# Side-chain changes in a minibinder against a Lactococcus phage abortive infection protein

An arginine stands out at this site on the Lactococcus phage abortive infection protein, reaching from a helix to hydrogen-bond with the backbone of a 72-residue minibinder. All structures and binding outcomes here are computed predictions, not laboratory measurements.

Target sequence: MDILFLEKALDNSDWLGFGGNVASGIIGAILGVYGAYYVMQKQLKAENEQYRKDRIDNTFFNLLGLFQNIREELDSSEIISDIKKLRGLKIGKDPYSIFKSIDVNNMINKQDDIVEIINEVFKSSTGYSGNYFRALYRCLKYIMDSDLKMEDKKFYSGVLRGVLSSKEMLLVFYNCMYFEKGEKFKELLEREENGKRIDFFGDEEDLKNLDKGYDLPFFSKEDLLFSETDMQKLEELIKGN

Starting binder: PAFARRRRRLRGMTLAEILEVLLDEADELAATPEGREDGRQLREAALVLTEDNPYASDDPADRERIRELLAR

Computed backbone of the complex, before any changes:
């Protein structure tokens, strides 16, 4: 194609005196080239985004596979039992405990006491819970640090959440809310992009359902070991308060 | 998941021991043309797993071993 001819076609207000068939053909060819260029650029951009997403899939699911090997060895029931034992000891040290409600899940309600119990349990179990939280943290951080849109981050974090048992979800909740090493995990859960979060522990609709007496998909209200305090912390996590 | 056929028991292992197992498996895979991409992907996952981590062990020997493994 002659570049000079193309320039004259683009600049040509004088084409009004020219036979319409030739002018239409040249202008149509220019618009067709521009249209093809636009479609090609859009296709290349889409292919790059799909390649990037495919790589994230591969790495994330490799990390998830490693995590699932590690998580099979976590004794979540034993850790929960240890929390209950320490809770019972703390209750027994309160001189007014014999005059209070028989609902043990509400008898420990000071944050410093809960922090002490949770840190003791996770420090004591670090021989196997340490690897669990190391791997879980990196699975989530890999997704959250990616350039994915938040809706895609919610998808991958939802897959991660979906492999956890209700007991594991409860332990993750206590770890990130109270354990000294869990603050960075909590920060990942609180990340916000354009007013959206991954909602790892549910959203406001889930909180409304829990208030109505329905269970969350991942644990029931009756599983909460510090009942009203746990509900307050869950609300703060969900609402961002 | 892809790791189901390469499952190893990781219970009780330090992070350095886990990294060594994963790097050895990645090297075994990469020794053949058909395993090269799987080996690369496993190595990448192992590196991500061992990056800076708030739950990292406080044991200096474990951290030193990890540095040695990453240098190979």
């Amino acid at each position: 194609m002659d570049i000079l001819f193309l320039e004259k076609a683009l600049d040509n207000s004088d084409w009004l005196g020219f036979g319409g068939n030739v002018a239409s053909g040249i202008i149509g060819a220019i618009l067709g080239v521009y249209g093809a260029y636009y479609v090609m650029q859009k296709q290349l951009k889409a292919e790059n985004e799909q390649y990037r997403k495919d790589r994230i899939d591969n790495t994330f699911f490799n990390l998830l596979g490693l995590f699932q090997n590690i998580r099979e060895e976590l004794d979540s029931s034993e850790i929960i039992s240890d929390i209950k034992k320490l809770r019972g000891l703390k209750i027994g040290k309160d001189p007014y405990s014999i005059f209070k409600s028989i609902d043990v899940n509400n008898m420990i309600n000071k944050q410093d006491d809960i922090v002490e119990i949770i840190n003791e349990v996770f420090k004591s179990s670090t021989g196997y819970s340490g690897n669990y939280f190391r791997a879980l943290y990196r699975c989530l951080k890999y997704i959250m640090d990616s350039d994915l849109k938040m809706e895609d981050k919610k998808f991958y974090s939802g897959v991660l959440r979906g492999v956890l048992s209700s007991k594991e979800m409860l332990l993750v909740f206590y770890n990130c809310m109270y354990f000294e090493k869990g603050e960075k995990f909590k920060e990942l859960l609180e990340r916000e992009e354009n007013g959206k979060r991954i909602d790892f522990f549910g959203d406001e609709e889930d909180l409304k359902n829990l208030d109505k007496g329905y269970d969350l998909p991942f644990f029931s209200k009756e599983d909460l070991l510090f009942s009203e305090t746990d509900m307050q912390k869950l609300e703060e996590l969900i609402k961002g308060n | 998941p892809a790791f189901a056929r390469r499952r190893r028991r990781l219970r009780g292992m330090t992070l350095a021991e886990i990294l060594e197992v994963l790097l050895d498996e990645a090297d075994e895979l990469a020794a053949t043309p058909e395993g090269r991409e799987d080996g690369r992907q496993l190595r990448e996952a192992a590196l991500v797993l061992t990056e800076d981590n708030p739950y990292a062990s406080d044991d200096p020997a474990d951290r030193e071993r990890i540095r040695e493994l990453l240098a190979r």

Each mutant carries one change to the binder and is ranked against the parent, the best design so far.

## 1. p.Val48Ile

Val48, in the binder's second helix, rests against target Leu63 and Tyr142, and its backbone hydrogen-bonds to Arg138. What does p.Val48Ile do?

The mutant outperforms in silico and becomes the parent. Ile48 keeps the same partners, so its extra carbon probably just fills the space better.

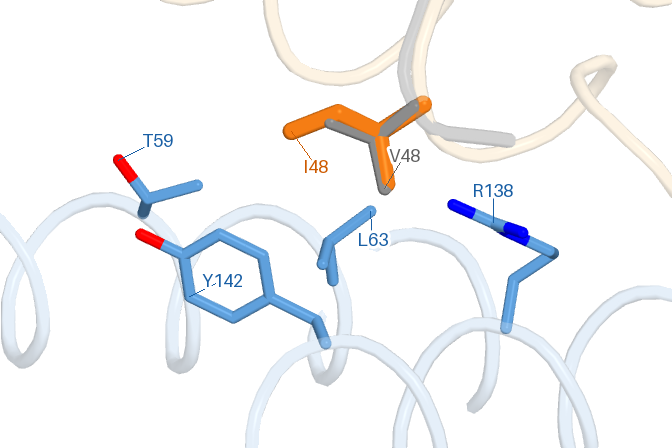
p.Val48Ile, with the old side chain gray, the new one orange, and target Thr59, Leu63, Arg138 and Tyr142 blue. Here and below, any dashes link polar atoms that lie close in one sampled model; the description keeps to bonds found in a majority of the models.

## 2. p.Leu22Trp

In the binder's first helix, Leu22 touches target Leu66. How does p.Leu22Trp fare?

It is far superior by the score and is carried forward. Trp22 spans target Leu66 and Ile70, while binder Leu42 and Leu49 gain nonpolar contacts. The broad indole ring likely covers this hydrophobic patch more fully.

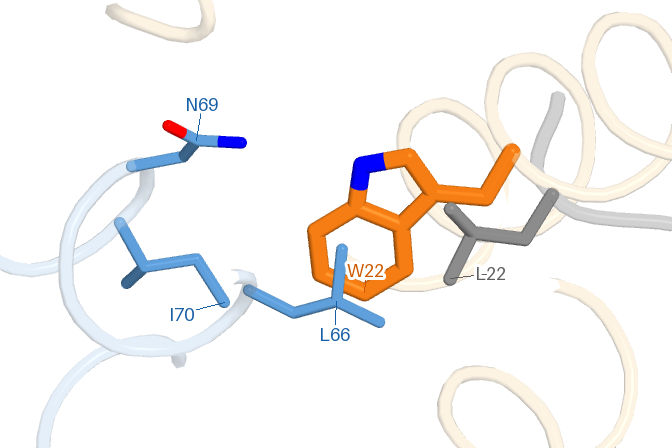
p.Leu22Trp beside target Leu66, Asn69 and Ile70.

## 3. p.Pro54Leu

Pro54, in a binder loop, lies against target Tyr137 and Lys184. What follows from p.Pro54Leu?

The change is predicted to be strongly deleterious, and the parent stays. The mutant cannot be placed reliably on the target, so its contacts are unknown. Proline's ring may hold the loop in shape.

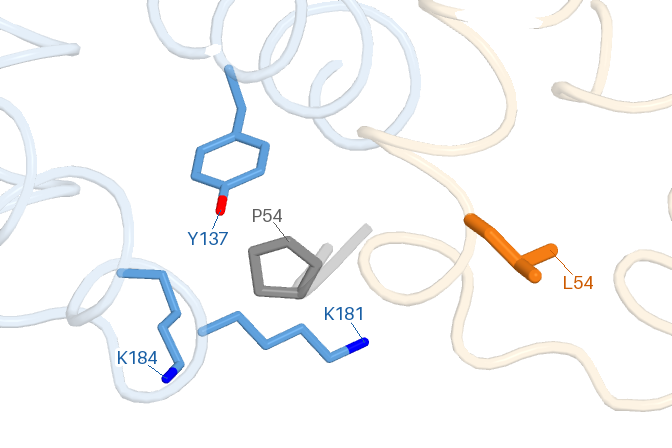
p.Pro54Leu laid onto the parent's pose, near target Tyr137, Lys181 and Lys184.

## 4. p.Ile48Arg

Binder Ile48 meets target Leu63 and Tyr142, with a backbone hydrogen bond to Arg138. How does p.Ile48Arg compare?

It underperforms by a wide margin in silico. Arg48 touches target Thr59 and Tyr142 but loses Leu63 and the backbone bond. A long, charged side chain probably suits neither the nonpolar surface nor the nearby positive charge of target Arg138.

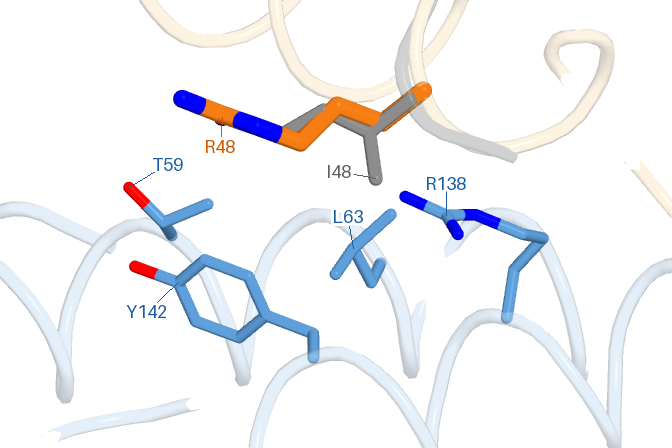
p.Ile48Arg near target Thr59, Leu63, Arg138 and Tyr142, with the parent laid onto the new pose.

## 5. p.Ile48Trp

What if p.Ile48Trp replaces the same isoleucine, against target Leu63 and Tyr142, with an aromatic side chain?

This mutant is inferior by the score. Trp48 keeps the old partners and adds packing against target Arg138 and Lys141, but binder Glu44 loses its salt bridge to target Arg55. The bulky ring may disturb how the helix sits.

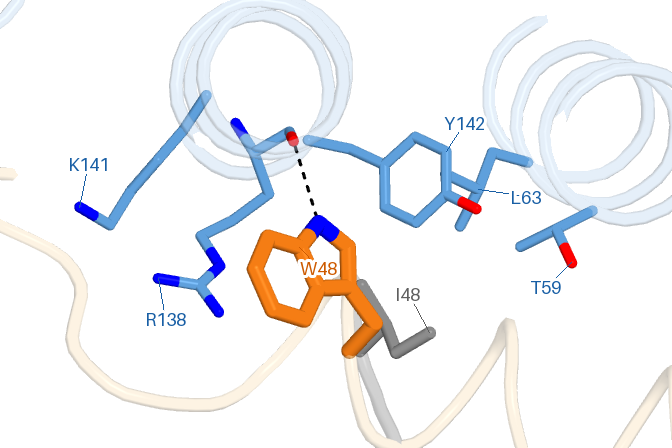
p.Ile48Trp among target Thr59, Leu63, Arg138, Lys141 and Tyr142.

## 6. p.Tyr55Ser

Binder Tyr55 nestles among target Phe133, Arg134, Tyr137, Lys181, Gly182 and Phe185, and hydrogen-bonds to Asn175. What is the effect of p.Tyr55Ser?

By the score, the mutant is far inferior. Ser55 only grazes target Lys181, the binder shifts, and hydrogen bonds to target Arg134 and Arg138 disappear. The tyrosine appears to anchor the loop in a pocket that serine cannot fill.

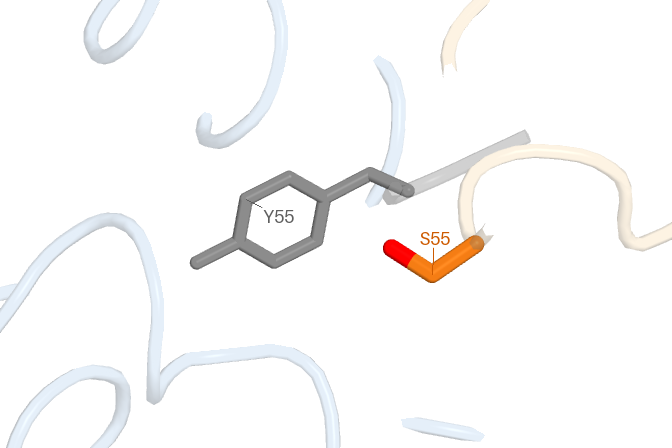
p.Tyr55Ser, with the parent laid onto the new pose and no target residue close enough to draw.

## 7. p.Arg8Leu

Arg8, in the binder's opening loop, only brushes target Glu73. Does p.Arg8Leu matter?

The change is predicted to be neutral and is not kept. Leu8 makes only glancing contact with target Asn69 and Glu73, suggesting that this position contributes little.

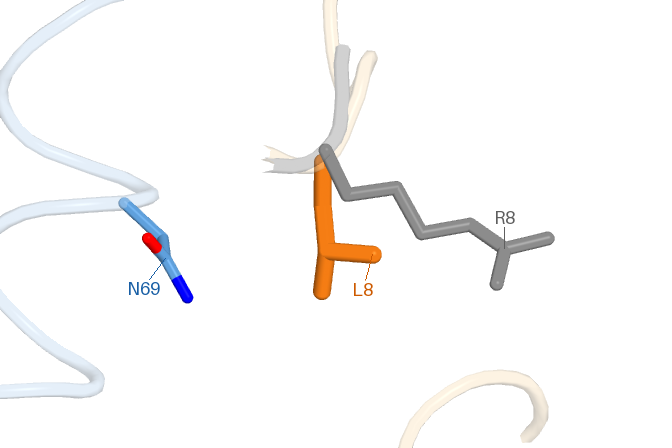
p.Arg8Leu near target Asn69.

## 8. p.Leu42Phe

Leu42, in the binder's second helix, leans on target Leu66. What comes of p.Leu42Phe?

In silico, it underperforms the parent. Phe42 still meets Leu66, but the backbones of binder Ile48 and Glu51 lose their hydrogen bonds to target Arg138. The larger ring may nudge the helix out of place.

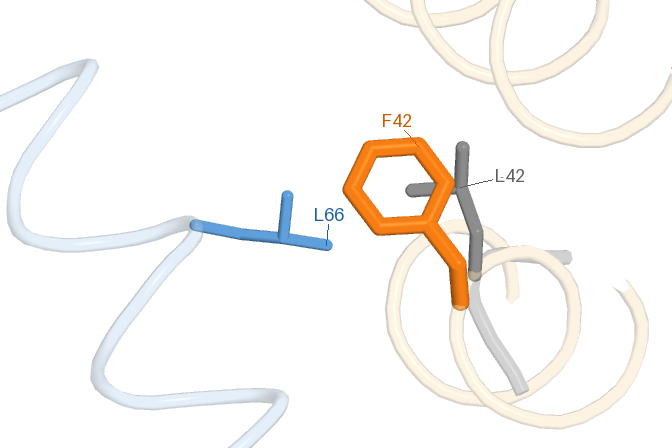
p.Leu42Phe against target Leu66.

## 9. p.Trp22Met

Binder Trp22 covers target Leu66 and Ile70. Where does p.Trp22Met rank?

It is far inferior by the score. Met22 reaches only Leu66, and binder Leu42 loses its own contact there. A slender, flexible chain probably cannot replace the indole's broad face.

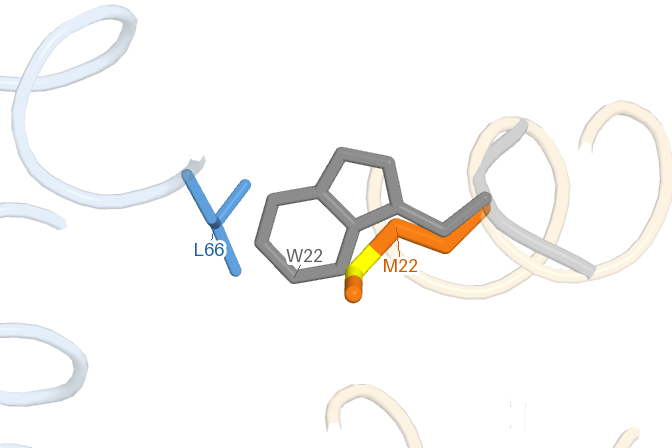
p.Trp22Met beside target Leu66, with the parent laid onto the new pose.

## 10. p.Ile48Thr

Binder Ile48 presents a branched hydrocarbon to target Leu63 and Tyr142. What happens with p.Ile48Thr?

The prediction is that the change is deleterious. Thr48 retains Leu63 and the backbone bond to target Arg138 but loses Tyr142. Threonine is likely too short and polar for this spot.

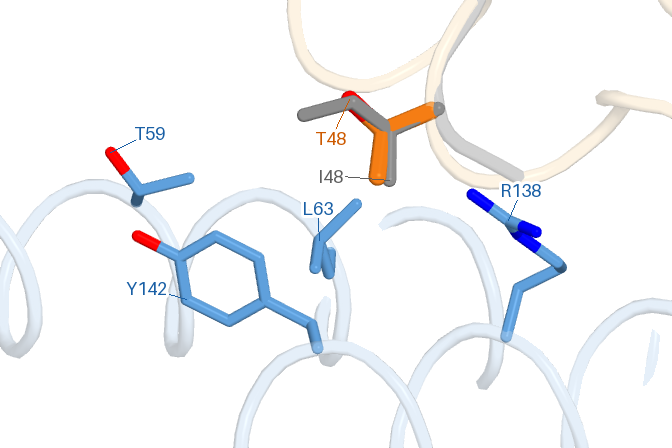
p.Ile48Thr among target Thr59, Leu63, Arg138 and Tyr142.

## 11. p.Pro54Ala

With binder Pro54 resting on target Tyr137 and Lys184, how does p.Pro54Ala perform?

It underperforms severely in silico, and no dependable pose emerges. Since both alanine and leucine fare poorly, proline's backbone constraint probably matters more than its size.

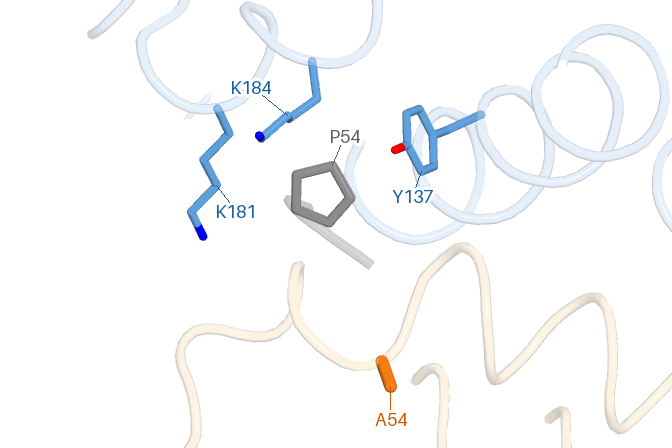
p.Pro54Ala laid onto the parent's pose, near target Tyr137, Lys181 and Lys184.

## 12. p.Trp22Phe

The indole of binder Trp22 lies across target Leu66 and Ile70. What does exchanging rings through p.Trp22Phe do?

The change is predicted to be strongly deleterious. Phe22 touches both residues, so those contacts alone do not explain the drop. Hydrogen bonds to target Asn62 and Arg138 are lost elsewhere, suggesting that tryptophan's size helps seat the whole binder.

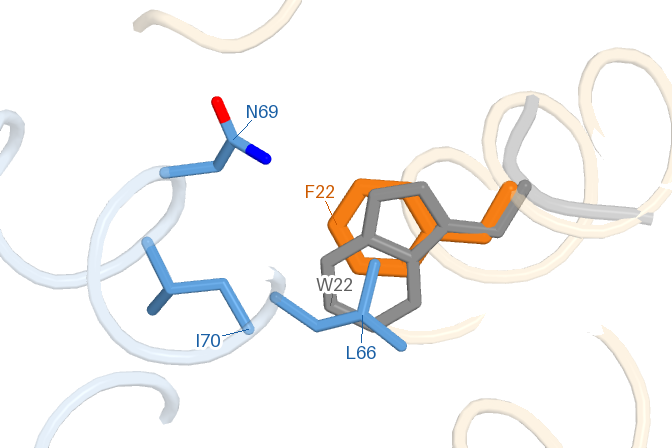
p.Trp22Phe near target Leu66, Asn69 and Ile70, with the parent laid onto the new pose.

## 13. p.Asn53Asp

Binder Asn53 lies against target Arg134 and hydrogen-bonds to its backbone. How does p.Asn53Asp turn out?

The mutant is inferior by the score. Asp53 gains a salt bridge with Arg134 but loses the backbone bond. Aspartate lacks asparagine's hydrogen-bond donor, and the charge pair apparently does not compensate.

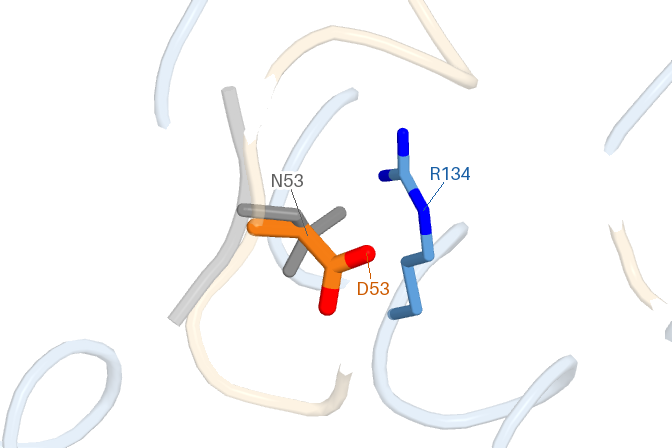
p.Asn53Asp beside target Arg134, with the parent laid onto the new pose.

## 14. p.Leu15Trp

Leu15, in the binder's first helix, touches target Arg134 and hydrogen-bonds through its backbone to Asn131. What results from p.Leu15Trp?

The change is predicted to be beneficial, and this mutant becomes the parent. Trp15 contacts target Ile70, Asn131, Arg134 and Ala135. Its ring probably helps by bridging neighboring target helices, despite the loss of the backbone bond.

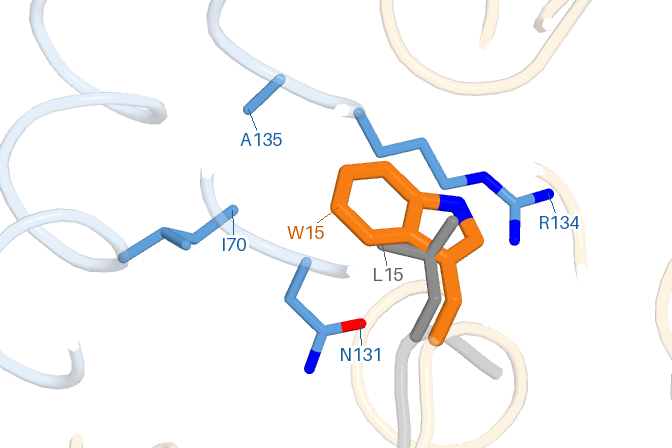
p.Leu15Trp among target Ile70, Asn131, Arg134 and Ala135.

## 15. p.Asp52Trp

In this parent, binder loop residue Asp52 forms a salt bridge with target Lys141. What does p.Asp52Trp bring?

It is about level by the score, so the parent stays. Trp52 trades the salt bridge for a backbone hydrogen bond to target Arg138, whose other contacts rearrange. Gains and losses may cancel.

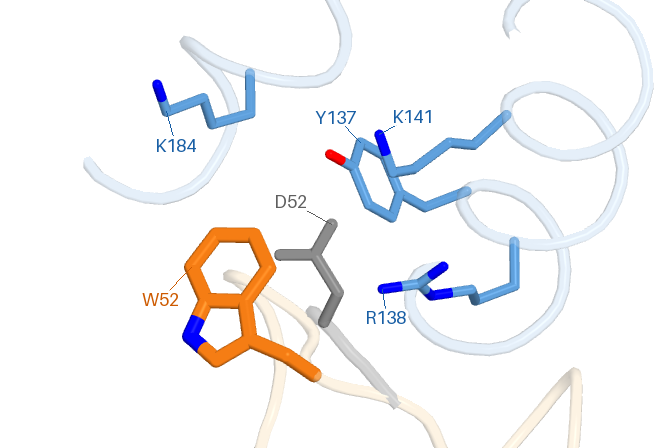
p.Asp52Trp near target Tyr137, Arg138, Lys141 and Lys184.

## 16. p.Asp52Asn

Binder Asp52 pairs its charge with target Lys141. How does the uncharged amide of p.Asp52Asn compare?

The change is predicted to be neutral and is not adopted. Asn52 only skims target Tyr137 and Arg138, so the salt bridge appears dispensable.

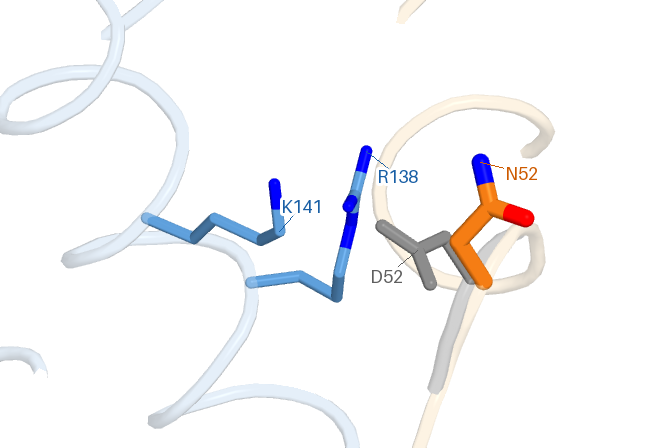
p.Asp52Asn near target Arg138 and Lys141.

## 17. p.Asn53Tyr

The amide of binder Asn53 bonds to the backbone of target Arg134. What does p.Asn53Tyr do?

This mutant underperforms in silico. Tyr53 finds no lasting partner, and binder Tyr55 loses contact with target Gly182. As with aspartate, the missing backbone bond is a likely cause.

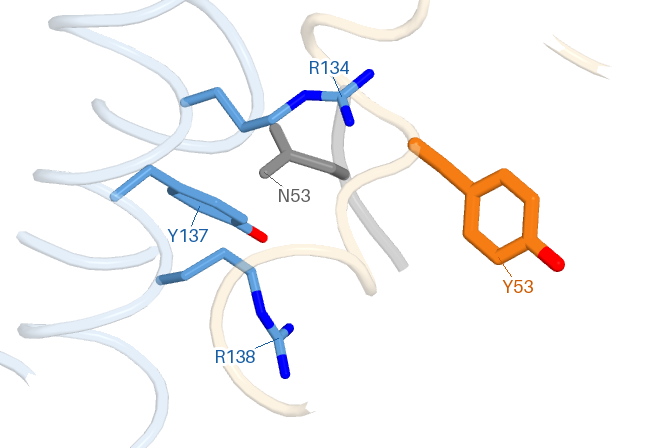
p.Asn53Tyr near target Arg134, Tyr137 and Arg138.

## 18. p.Leu49Ile

Leu49, in the binder's second helix, sits among target Leu63, Leu66, Ala135 and Arg138. How does p.Leu49Ile fare?

It roughly matches the parent in silico and is not kept. Ile49 retains only Leu66 and Ala135, and the contacts do not explain why this costs so little.

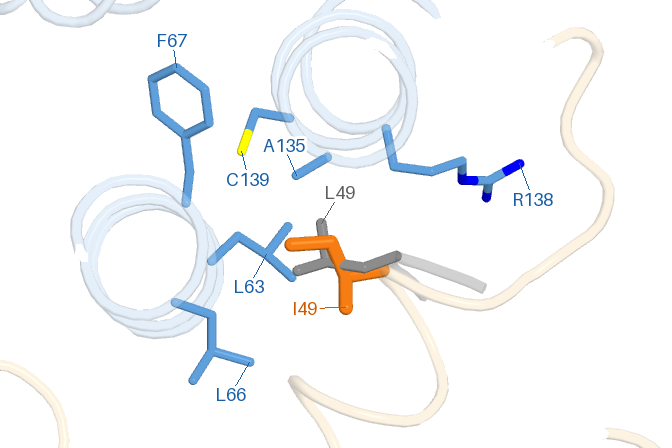
p.Leu49Ile among target Leu63, Leu66, Phe67, Ala135, Arg138 and Cys139.

## What this target wants from a binder

The best design is mutant 14, which combines p.Val48Ile, p.Leu22Trp and p.Leu15Trp. It is far superior to the start by the score, and its interface is predicted with confidence.

Final binder: PAFARRRRRLRGMTWAEILEVWLDEADELAATPEGREDGRQLREAALILTEDNPYASDDPADRERIRELLAR

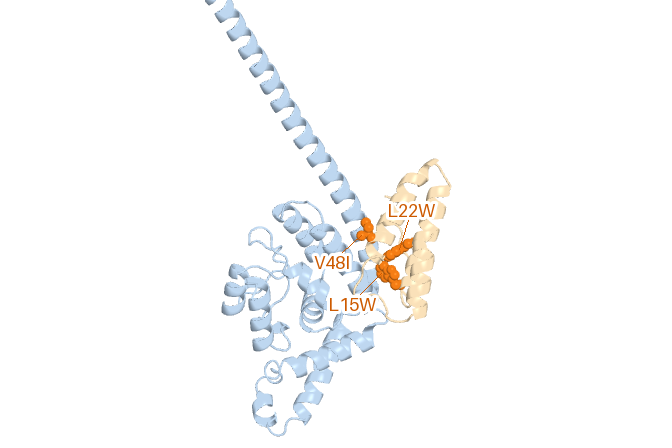
The final complex, with the target pale blue, the binder pale orange and side chains that differ from the start as orange spheres.

The predictions favor tryptophans at binder positions 15 and 22, covering the target from Leu66 and Ile70 across to Ala135. In the second helix they favor medium-sized aliphatic side chains: leucine at 42, isoleucine at 48 against target Leu63 and Tyr142, and either at 49. In the following loop they favor Asn53 for its bond to the target backbone, Pro54, probably for rigidity, and Tyr55 for its pocket.

Binder positions 8 and 52 tolerate the changes tried. The predictions argue against shrinking Trp22 or Tyr55, replacing Asn53 or Pro54, putting aromatic bulk at 42 or 48, and making position 48 polar or charged.